User: The target is a GNAT acetyltransferase domain-containing protein from Lentibacter.

Target sequence: MSVAQAHIWHLPRLLGILWAGTRGQGPVARRRDEDARAMAKVILQGKVQLWRSEGRARAFLVRDGVRIHALYTSPDWRGQGGGAALVGRAQDQIGRLELYAAEHNSGARQFYLRHGFREVSRSHGAGNDEGIPDILMAWERPMG

Starting minibinder: MEEPAYRPVGPPERFDEAVLEDRLRRRGARIVFREPFFRIYRLDDDHYVVYDGDRARVYRLIR

Co-folded model of the target and the binder:
């Protein structure tokens, strides 16, 4: 198992992971092109890390500076340490991290709490104009 | 400091889809990703073309 920077040839697999987690949202063709363009952009900018297990990418994390924008794991590989490995790598690379988790997503919130994040405030998520409450979560490297 | 994984090689340029695809195929490029309005081609180990349905740009992998 390993964490590595994603490259452009990973695009189809990473989109597969993403779409397995977001199935049934909006018009499919428009969403696919938009998702592909956005994913390619962040890959080209070096903002994507992937987690491999059994020779294939099974999860990925998108980060821009302190902000984690996405963490997705293939459904059959959830709970197997991919998220922990990806977040741990980010924690090694920078001294502060932030993210928004949906208020109702207790699994994600507990995951981040276990990894040293704290819940800071309720906020309206940038990608959710439909009123689903988000929680701003933050982590800072201990000073010792 | 954040470093890009790829560096653009020149500005984006407008291309008709069929003209671009013919040119790239004649140069031996391989398709990496295809959707109706978004395509990526591999020119060689380090160079990729990203086409958004209107403009194409070459990117070079930074090692």
């Amino acid at each position: 198992m390993s964490v590595a920077q994603a490259h452009i040839w990973h695009l189809p697999r990473l989109l597969g992971i993403l779409w397995a987690g977001t199935r049934g949202q909006g018009p499919v063709a428009r969403r696919r092109d938009e998702d592909a363009r956005a994913m390619a952009k962040v890959i080209l900018q070096g903002k994507v890390q992937l987690w491999r297990s059994e020779g294939r990418a099974r999860a990925f994390l998108v980060r821009d500076g302190v902000r984690i924008h996405a963490l997705y794991t293939s459904p059959d590989w959830r709970g197997q340490g991919g998220g922990a490995a990806l977040v741990g790598r980010a924690q090694d690379q920078i001294g502060r991290l932030e993210l928004y988790a949906a208020e109702h997503n207790s699994g994600a919130r507990q995951f981040y709490l276990r990894h040293g994040f704290r819940e800071v405030s309720r906020s309206h998520g940038a990608g959710n104009d439909e009123g689903i409450p988000d929680i701003l979560m933050a982590w800072e490297r201990p000073m010792g | 400091m954040e470093e890009p994984a790829y560096r653009p090689v020149g500005p984006p340029e407008r291309f008709d889809e069929a003209v671009l695809e013919d040119r790239l195929r004649r140069r031996g490029a391989r398709i990496v990703f295809r959707e109706p309005f978004f395509r990526i081609y591999r020119l060689d180990d380090d160079h990729y073309v990203v086409y958004d349905g209107d403009r194409a740009r070459v990117y070079r992998l930074i090692r």

All structures and outcomes here are computed predictions, not measurements. What does F33Y+I40V do?

Model: Predicted affinity rises, and this mutant becomes the baseline. On the binder's second strand, Tyr33 keeps phenylalanine's packing against target Leu11, Pro12, Leu15 and Ala36, a nonpolar patch suited to a ring. On the third strand, Val40 only grazes target Ile8 and Leu11, whereas isoleucine rests on Ile8. These contacts don't explain the gain.

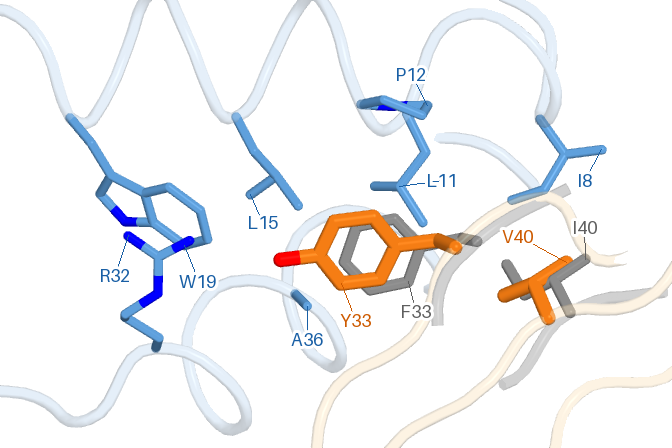
F33Y+I40V near target Ile8, Leu11 and Leu15, with old side chains gray, new ones orange and target residues blue. Only one of the repeated predictions is pictured each time, with dashes for its possible hydrogen bonds; the text follows the consensus of the predictions, so the two can differ.

User: What about A5S+F38N+D52E?

Model: Predicted affinity falls sharply, with no reliable pose. In the baseline, binder Ala5 and Asp52 hydrogen-bond to target Leu44 and Arg37 respectively, and binder Phe38 covers target Ala36, Arg37 and Ala40. Small, polar asparagine probably covers that helix poorly, though the other swaps may contribute.

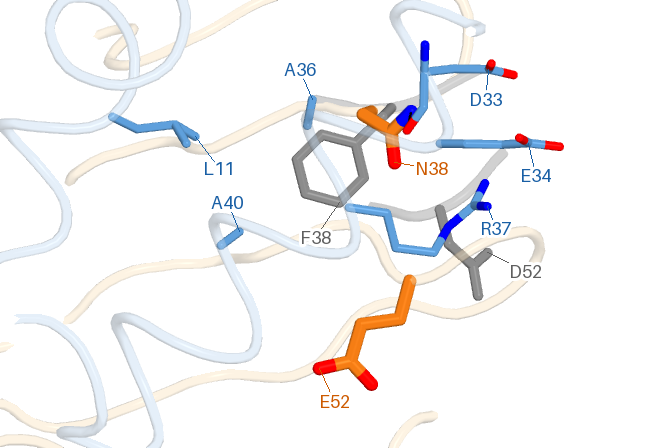
F38N+D52E beside target Ala36, Arg37 and Ala40.

User: And E2R+Y33F+F37W+Y48G?

Model: Predicted affinity holds about level, so the baseline stays. The binder loses its salt bridges to target Arg63 and Arg32, a backbone bond to Leu44, and its own Tyr48's packing on target Ile8 and Trp9. New contacts may compensate: binder Trp37, Pro4 and Val32 settle against target Ala36, Gln5 and Trp9 respectively.

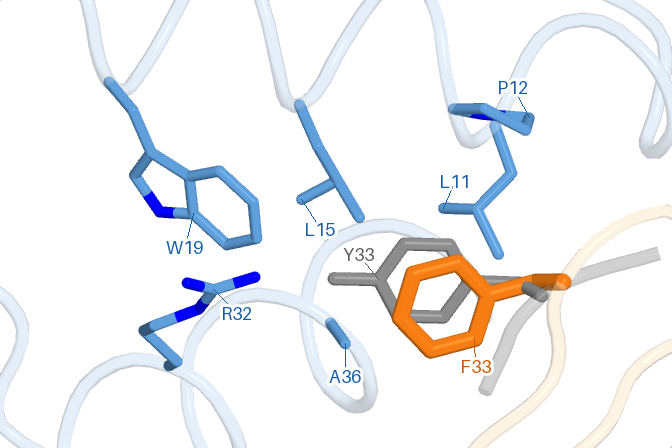
Y33F among target Leu11, Pro12, Leu15 and Ala36.

User: How does E2Y+Y6L+V40W fare?

Model: It brings a steep fall in predicted affinity, and the binder cannot be placed with confidence. Leucine cannot make the side-chain hydrogen bonds that link binder Tyr6 to target His7 and the Ile8 backbone. Binder Trp40 may also crowd target Ile8, and binder Tyr2 lacks the charge that pairs with target Arg63.

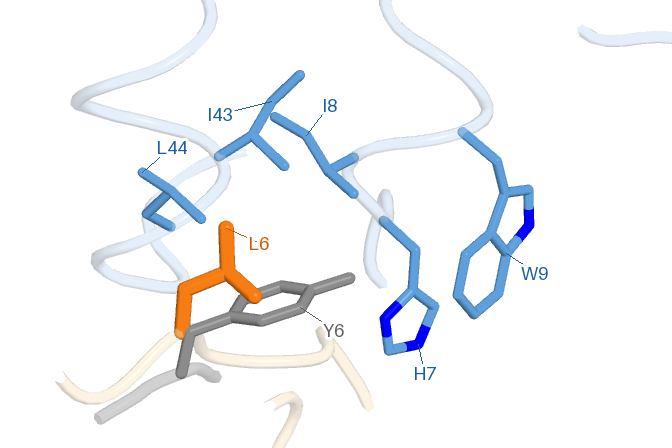
Y6L, overlaid on the baseline pose, near target His7, Ile8 and Leu44.

User: What happens with E35Q alone?

Model: Predicted affinity falls. Binder Glu35, on the second strand, lies against target Arg32 and Asp33 and forms a salt bridge with the arginine. Neutral glutamine merely brushes Asp33, suggesting that the charge pair helps hold this side chain in place.

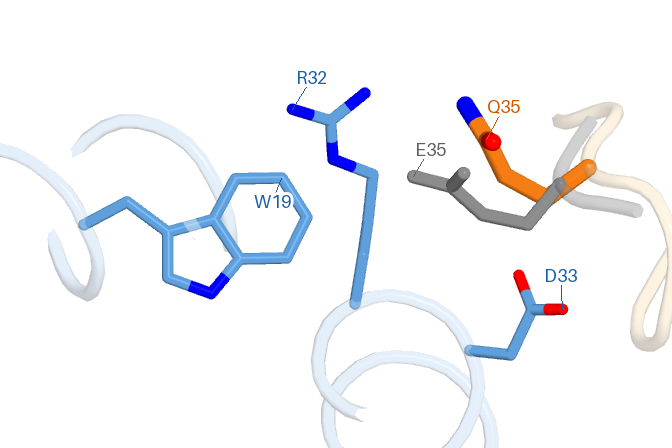
E35Q beside target Arg32 and Asp33.

User: What about E2V+P4V+Y33R+F38Y?

Model: Predicted affinity falls a long way, and the binder moves to another site. Its Arg33 pairs with target Asp129 and Asp134, while its Tyr38 lies on target Tyr100, Ala102 and Asp134. A charge at binder position 33 plausibly suits the original nonpolar patch badly. New salt bridges elsewhere need not mean a better design.

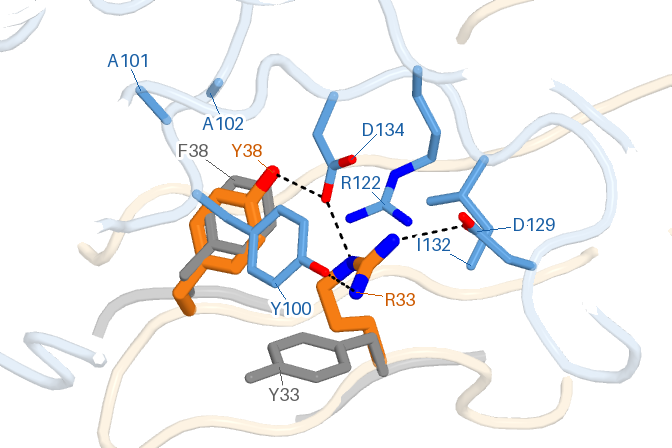
Y33R+F38Y near target Tyr100, Asp129 and Asp134, with the old binder overlaid on the new pose.

User: And V32I?

Model: Predicted affinity rises, and the swap joins the baseline. Binder Val32, on the second strand, only skims target Ile8, Trp9 and Pro12, but isoleucine packs against Trp9. Its extra carbon probably closes a gap while keeping the branched shape that strands favor.

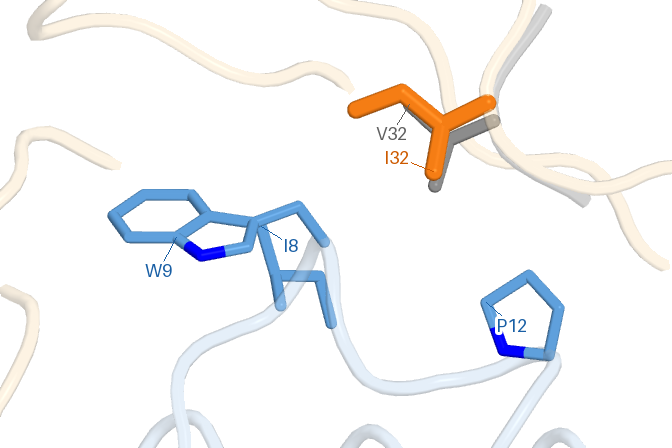
V32I next to target Ile8, Trp9 and Pro12.

User: What does E2A+A5R+Y33R+F38Y do?

Model: The result is a large fall in predicted affinity, without a dependable pose. Binder Ala2 cannot form glutamate's salt bridge to target Arg63, and Y33R+F38Y again brings charge and polarity to largely nonpolar contacts. That pair is a reasonable suspect, but neither swap is isolated.

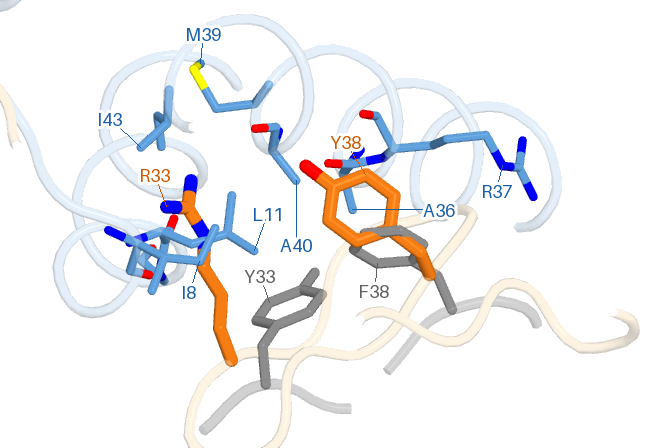
Y33R+F38Y, overlaid on the baseline pose, near target Leu11, Ala36 and Ala40.

User: What about Y6F?

Model: Predicted affinity falls sharply. On the binder's first strand, phenylalanine still packs against target Ile8 and Leu44, and also His7. Without the hydroxyl, however, the hydrogen bonds to His7 and the Ile8 backbone vanish, and this residue's backbone bond to Leu44 goes too. The hydroxyl appears to position the strand.

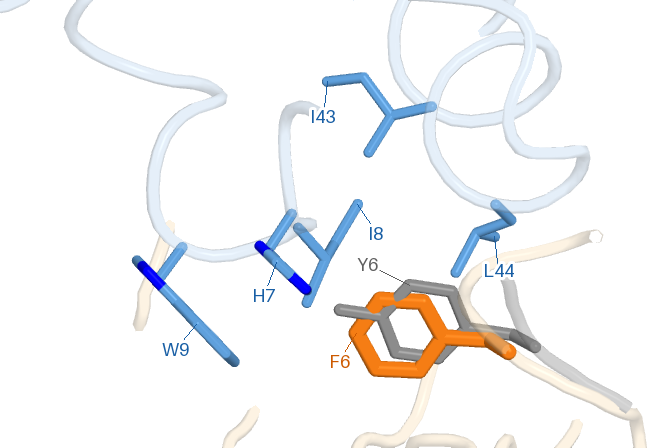
Y6F among target His7, Ile8 and Leu44.

User: How does Y33F+Y48Q come out?

Model: Predicted affinity falls heavily, leaving the pose uncertain. Glutamine replaces the binder's fourth-strand ring that rests on target Ile8 and Trp9. Yet the earlier mutant containing Y33F+Y48G holds level, so losing that ring cannot be the whole explanation. Glutamine's polarity or the differing sequence context may matter.

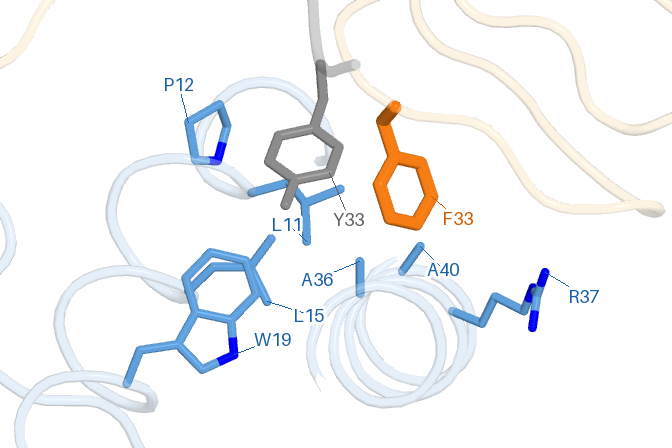
Y33F near target Leu11, Pro12, Leu15 and Ala36.

User: And F38D?

Model: This single swap makes predicted affinity fall steeply, and no convincing pose emerges. Binder Phe38, on the third strand, spreads over target Ala36, Arg37 and Ala40. Aspartate is short and costly to bury, so despite the nearby arginine, this spot seems to need nonpolar bulk.

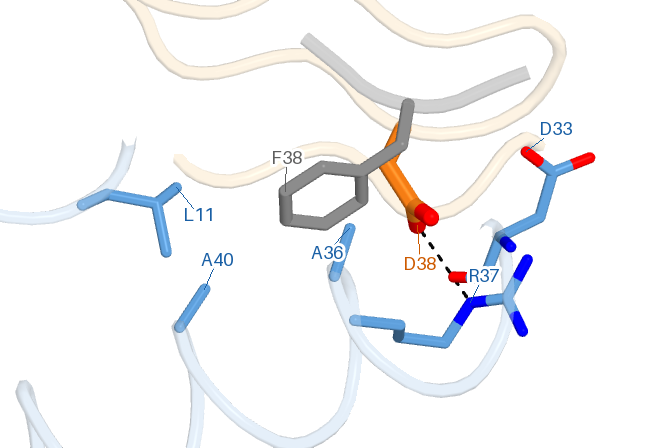
F38D facing target Ala36, Arg37 and Ala40.

User: What about I32W+Y33M+P36N+F37E?

Model: Predicted affinity falls far below the baseline, with no trustworthy placement. Binder Trp32 adds bulk beside target Trp9, binder Met33 removes a ring from the patch around target Leu11, and binder Glu37 puts an acid near target Asp33. Losing proline may also loosen the binder's loop. Any of these could contribute.

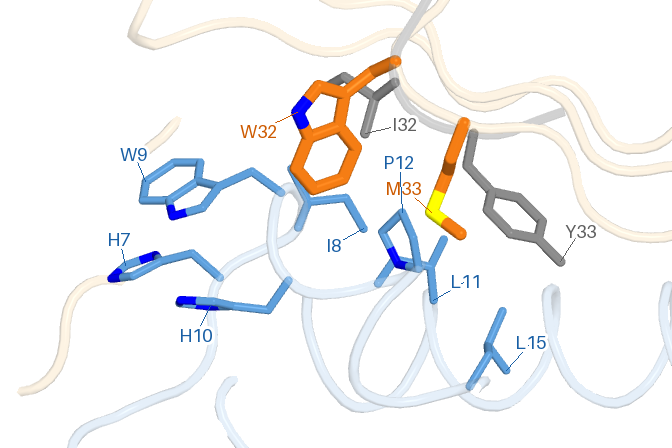
I32W+Y33M, overlaid on the baseline pose, near target Trp9, Leu11 and Pro12.

User: What does M1S+E3V+R30E do?

Model: Predicted affinity rises, and all three swaps carry forward. Binder Ser1 gains a faint touch on target Gln93, binder Val3 grazes target Gln45 and Gly46 much as glutamate does, and binder position 30 has no lasting contact either way. The contacts offer no clear explanation.

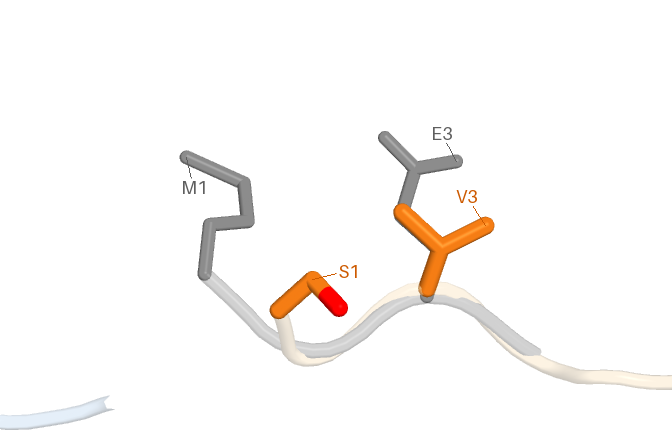
M1S+E3V, with no target residue near enough to draw.

User: And A5E+Y6F?

Model: There is a large fall in predicted affinity. Binder positions 5 and 6 both lose their backbone bonds to target Leu44, and the ring, though still packed, no longer hydrogen-bonds to target His7 or Ile8. Y6F is very costly alone, so the share of A5E is unknown.

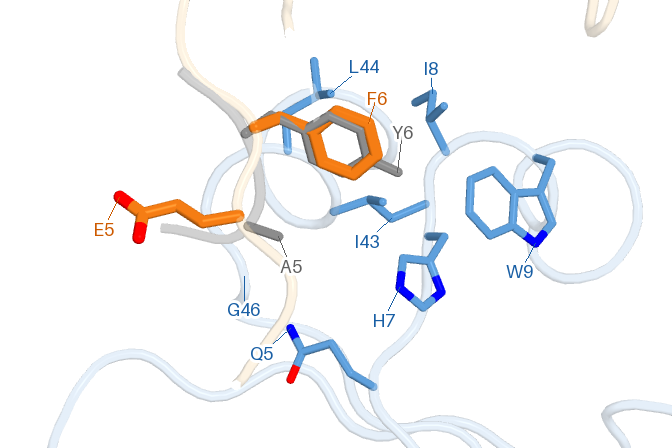
A5E+Y6F beside target His7, Ile8 and Leu44.

User: How about I32W+Y48V?

Model: Predicted affinity falls sharply. Binder Trp32 reaches target Ile8 as well as Trp9, but binder Val48 keeps only Ile8, and binder Leu61 also loses Trp9. Moving bulk between strands may spoil the fit around the target's tryptophan, though neither swap can be singled out.

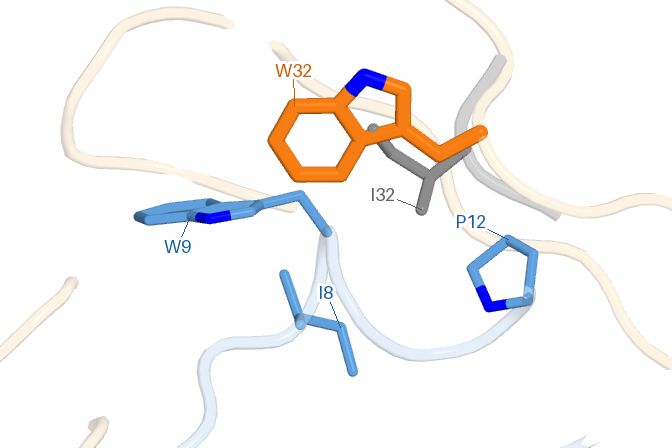
I32W beside target Ile8, Trp9 and Pro12.

User: What happens with E2N+R27A+E35Q+F37G?

Model: Predicted affinity rises, making this the baseline. In the binder's opening loop, Glu2 pairs with target Arg63 but sits near the like-charged Asp64. Asn2 instead hydrogen-bonds to the backbone of target Gly46, Arg63 and Gly65 and leans on Lys47.

Binder Gln35 gives up the salt bridge to target Arg32, but replaces a like-charge approach to Asp33 with a hydrogen bond to its backbone. Binder Gly37 makes a backbone bond to target Arg37 rather than Asp33, and binder Ala27, in the helix, has no stable contact. Less repulsion and new hydrogen bonds may explain the gain. Since E35Q alone lowers predicted affinity, the other changes probably alter or outweigh its effect.

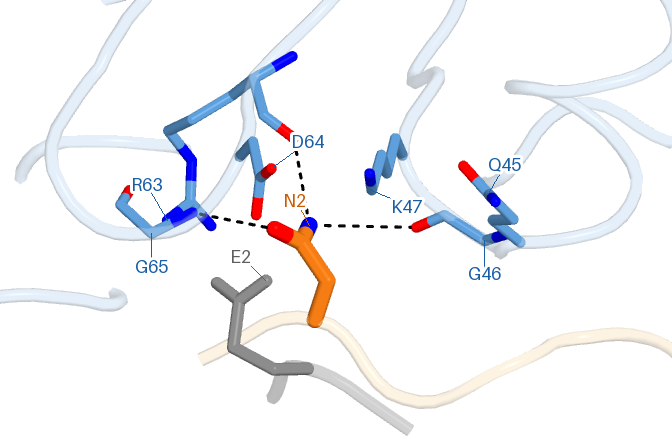
E2N near target Gly46, Lys47, Arg63, Asp64 and Gly65.

User: And D52Q?

Model: Predicted affinity falls. Binder Asp52, on the fourth strand, packs against target Arg37 and forms a salt bridge with it, while glutamine hardly touches it. Binder Ile32 also slips off target Ile8. The missing charge is the likely cause.

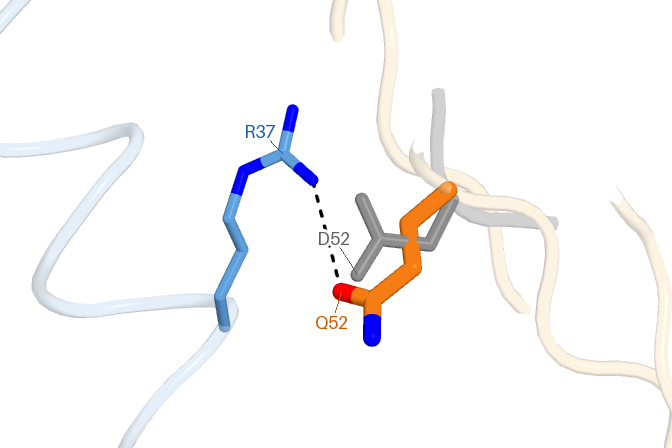
D52Q beside target Arg37.

User: Which design is best overall?

Model: It is the baseline carrying M1S+E2N+E3V+R27A+R30E+V32I+F33Y+E35Q+F37G+I40V. Its predicted affinity is far above the starting design's, and its interface is modelled with confidence.

Final sequence: SNVPAYRPVGPPERFDEAVLEDRLRRAGAEIIYRQPGFRVYRLDDDHYVVYDGDRARVYRLIR

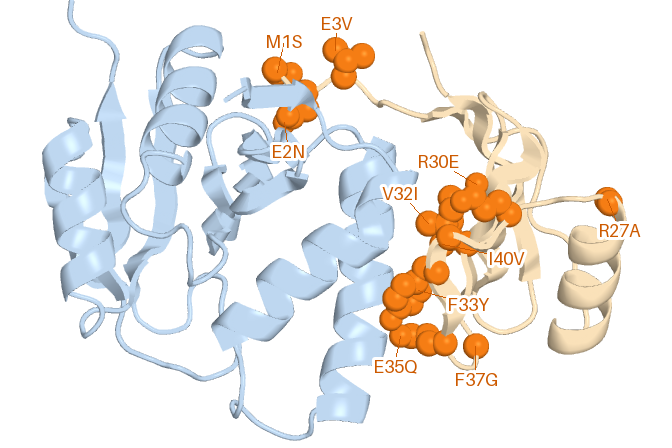
The final complex, with the target pale blue, the binder pale orange and side chains that differ from the start as orange spheres.

User: What does this target want from a binder?

Model: The predictions most clearly favor two binder rings: Tyr6, whose hydroxyl bonds to target His7 and Ile8, and Phe38, covering target Ala36, Arg37 and Ala40. Binder positions 5 and 6 also hold target Leu44 through their backbones. Binder Ile32 and, less certainly, Tyr48 supply nonpolar packing around target Ile8 and Trp9, while binder Tyr33 offers a ring to target Leu11 and Leu15.

Among polar contacts, they favor an acid at binder position 52, facing target Arg37. Neutral hydrogen bonding through binder Asn2, Gln35 and Gly37 is supported only in combination.

They argue against removing the binder's Tyr6 hydroxyl, putting a small polar or acidic residue at 38, or neutralizing 35 or 52 alone. Arginine at 33 and tryptophan at 32 or 40 also look unfavorable, though that evidence comes only from combined swaps.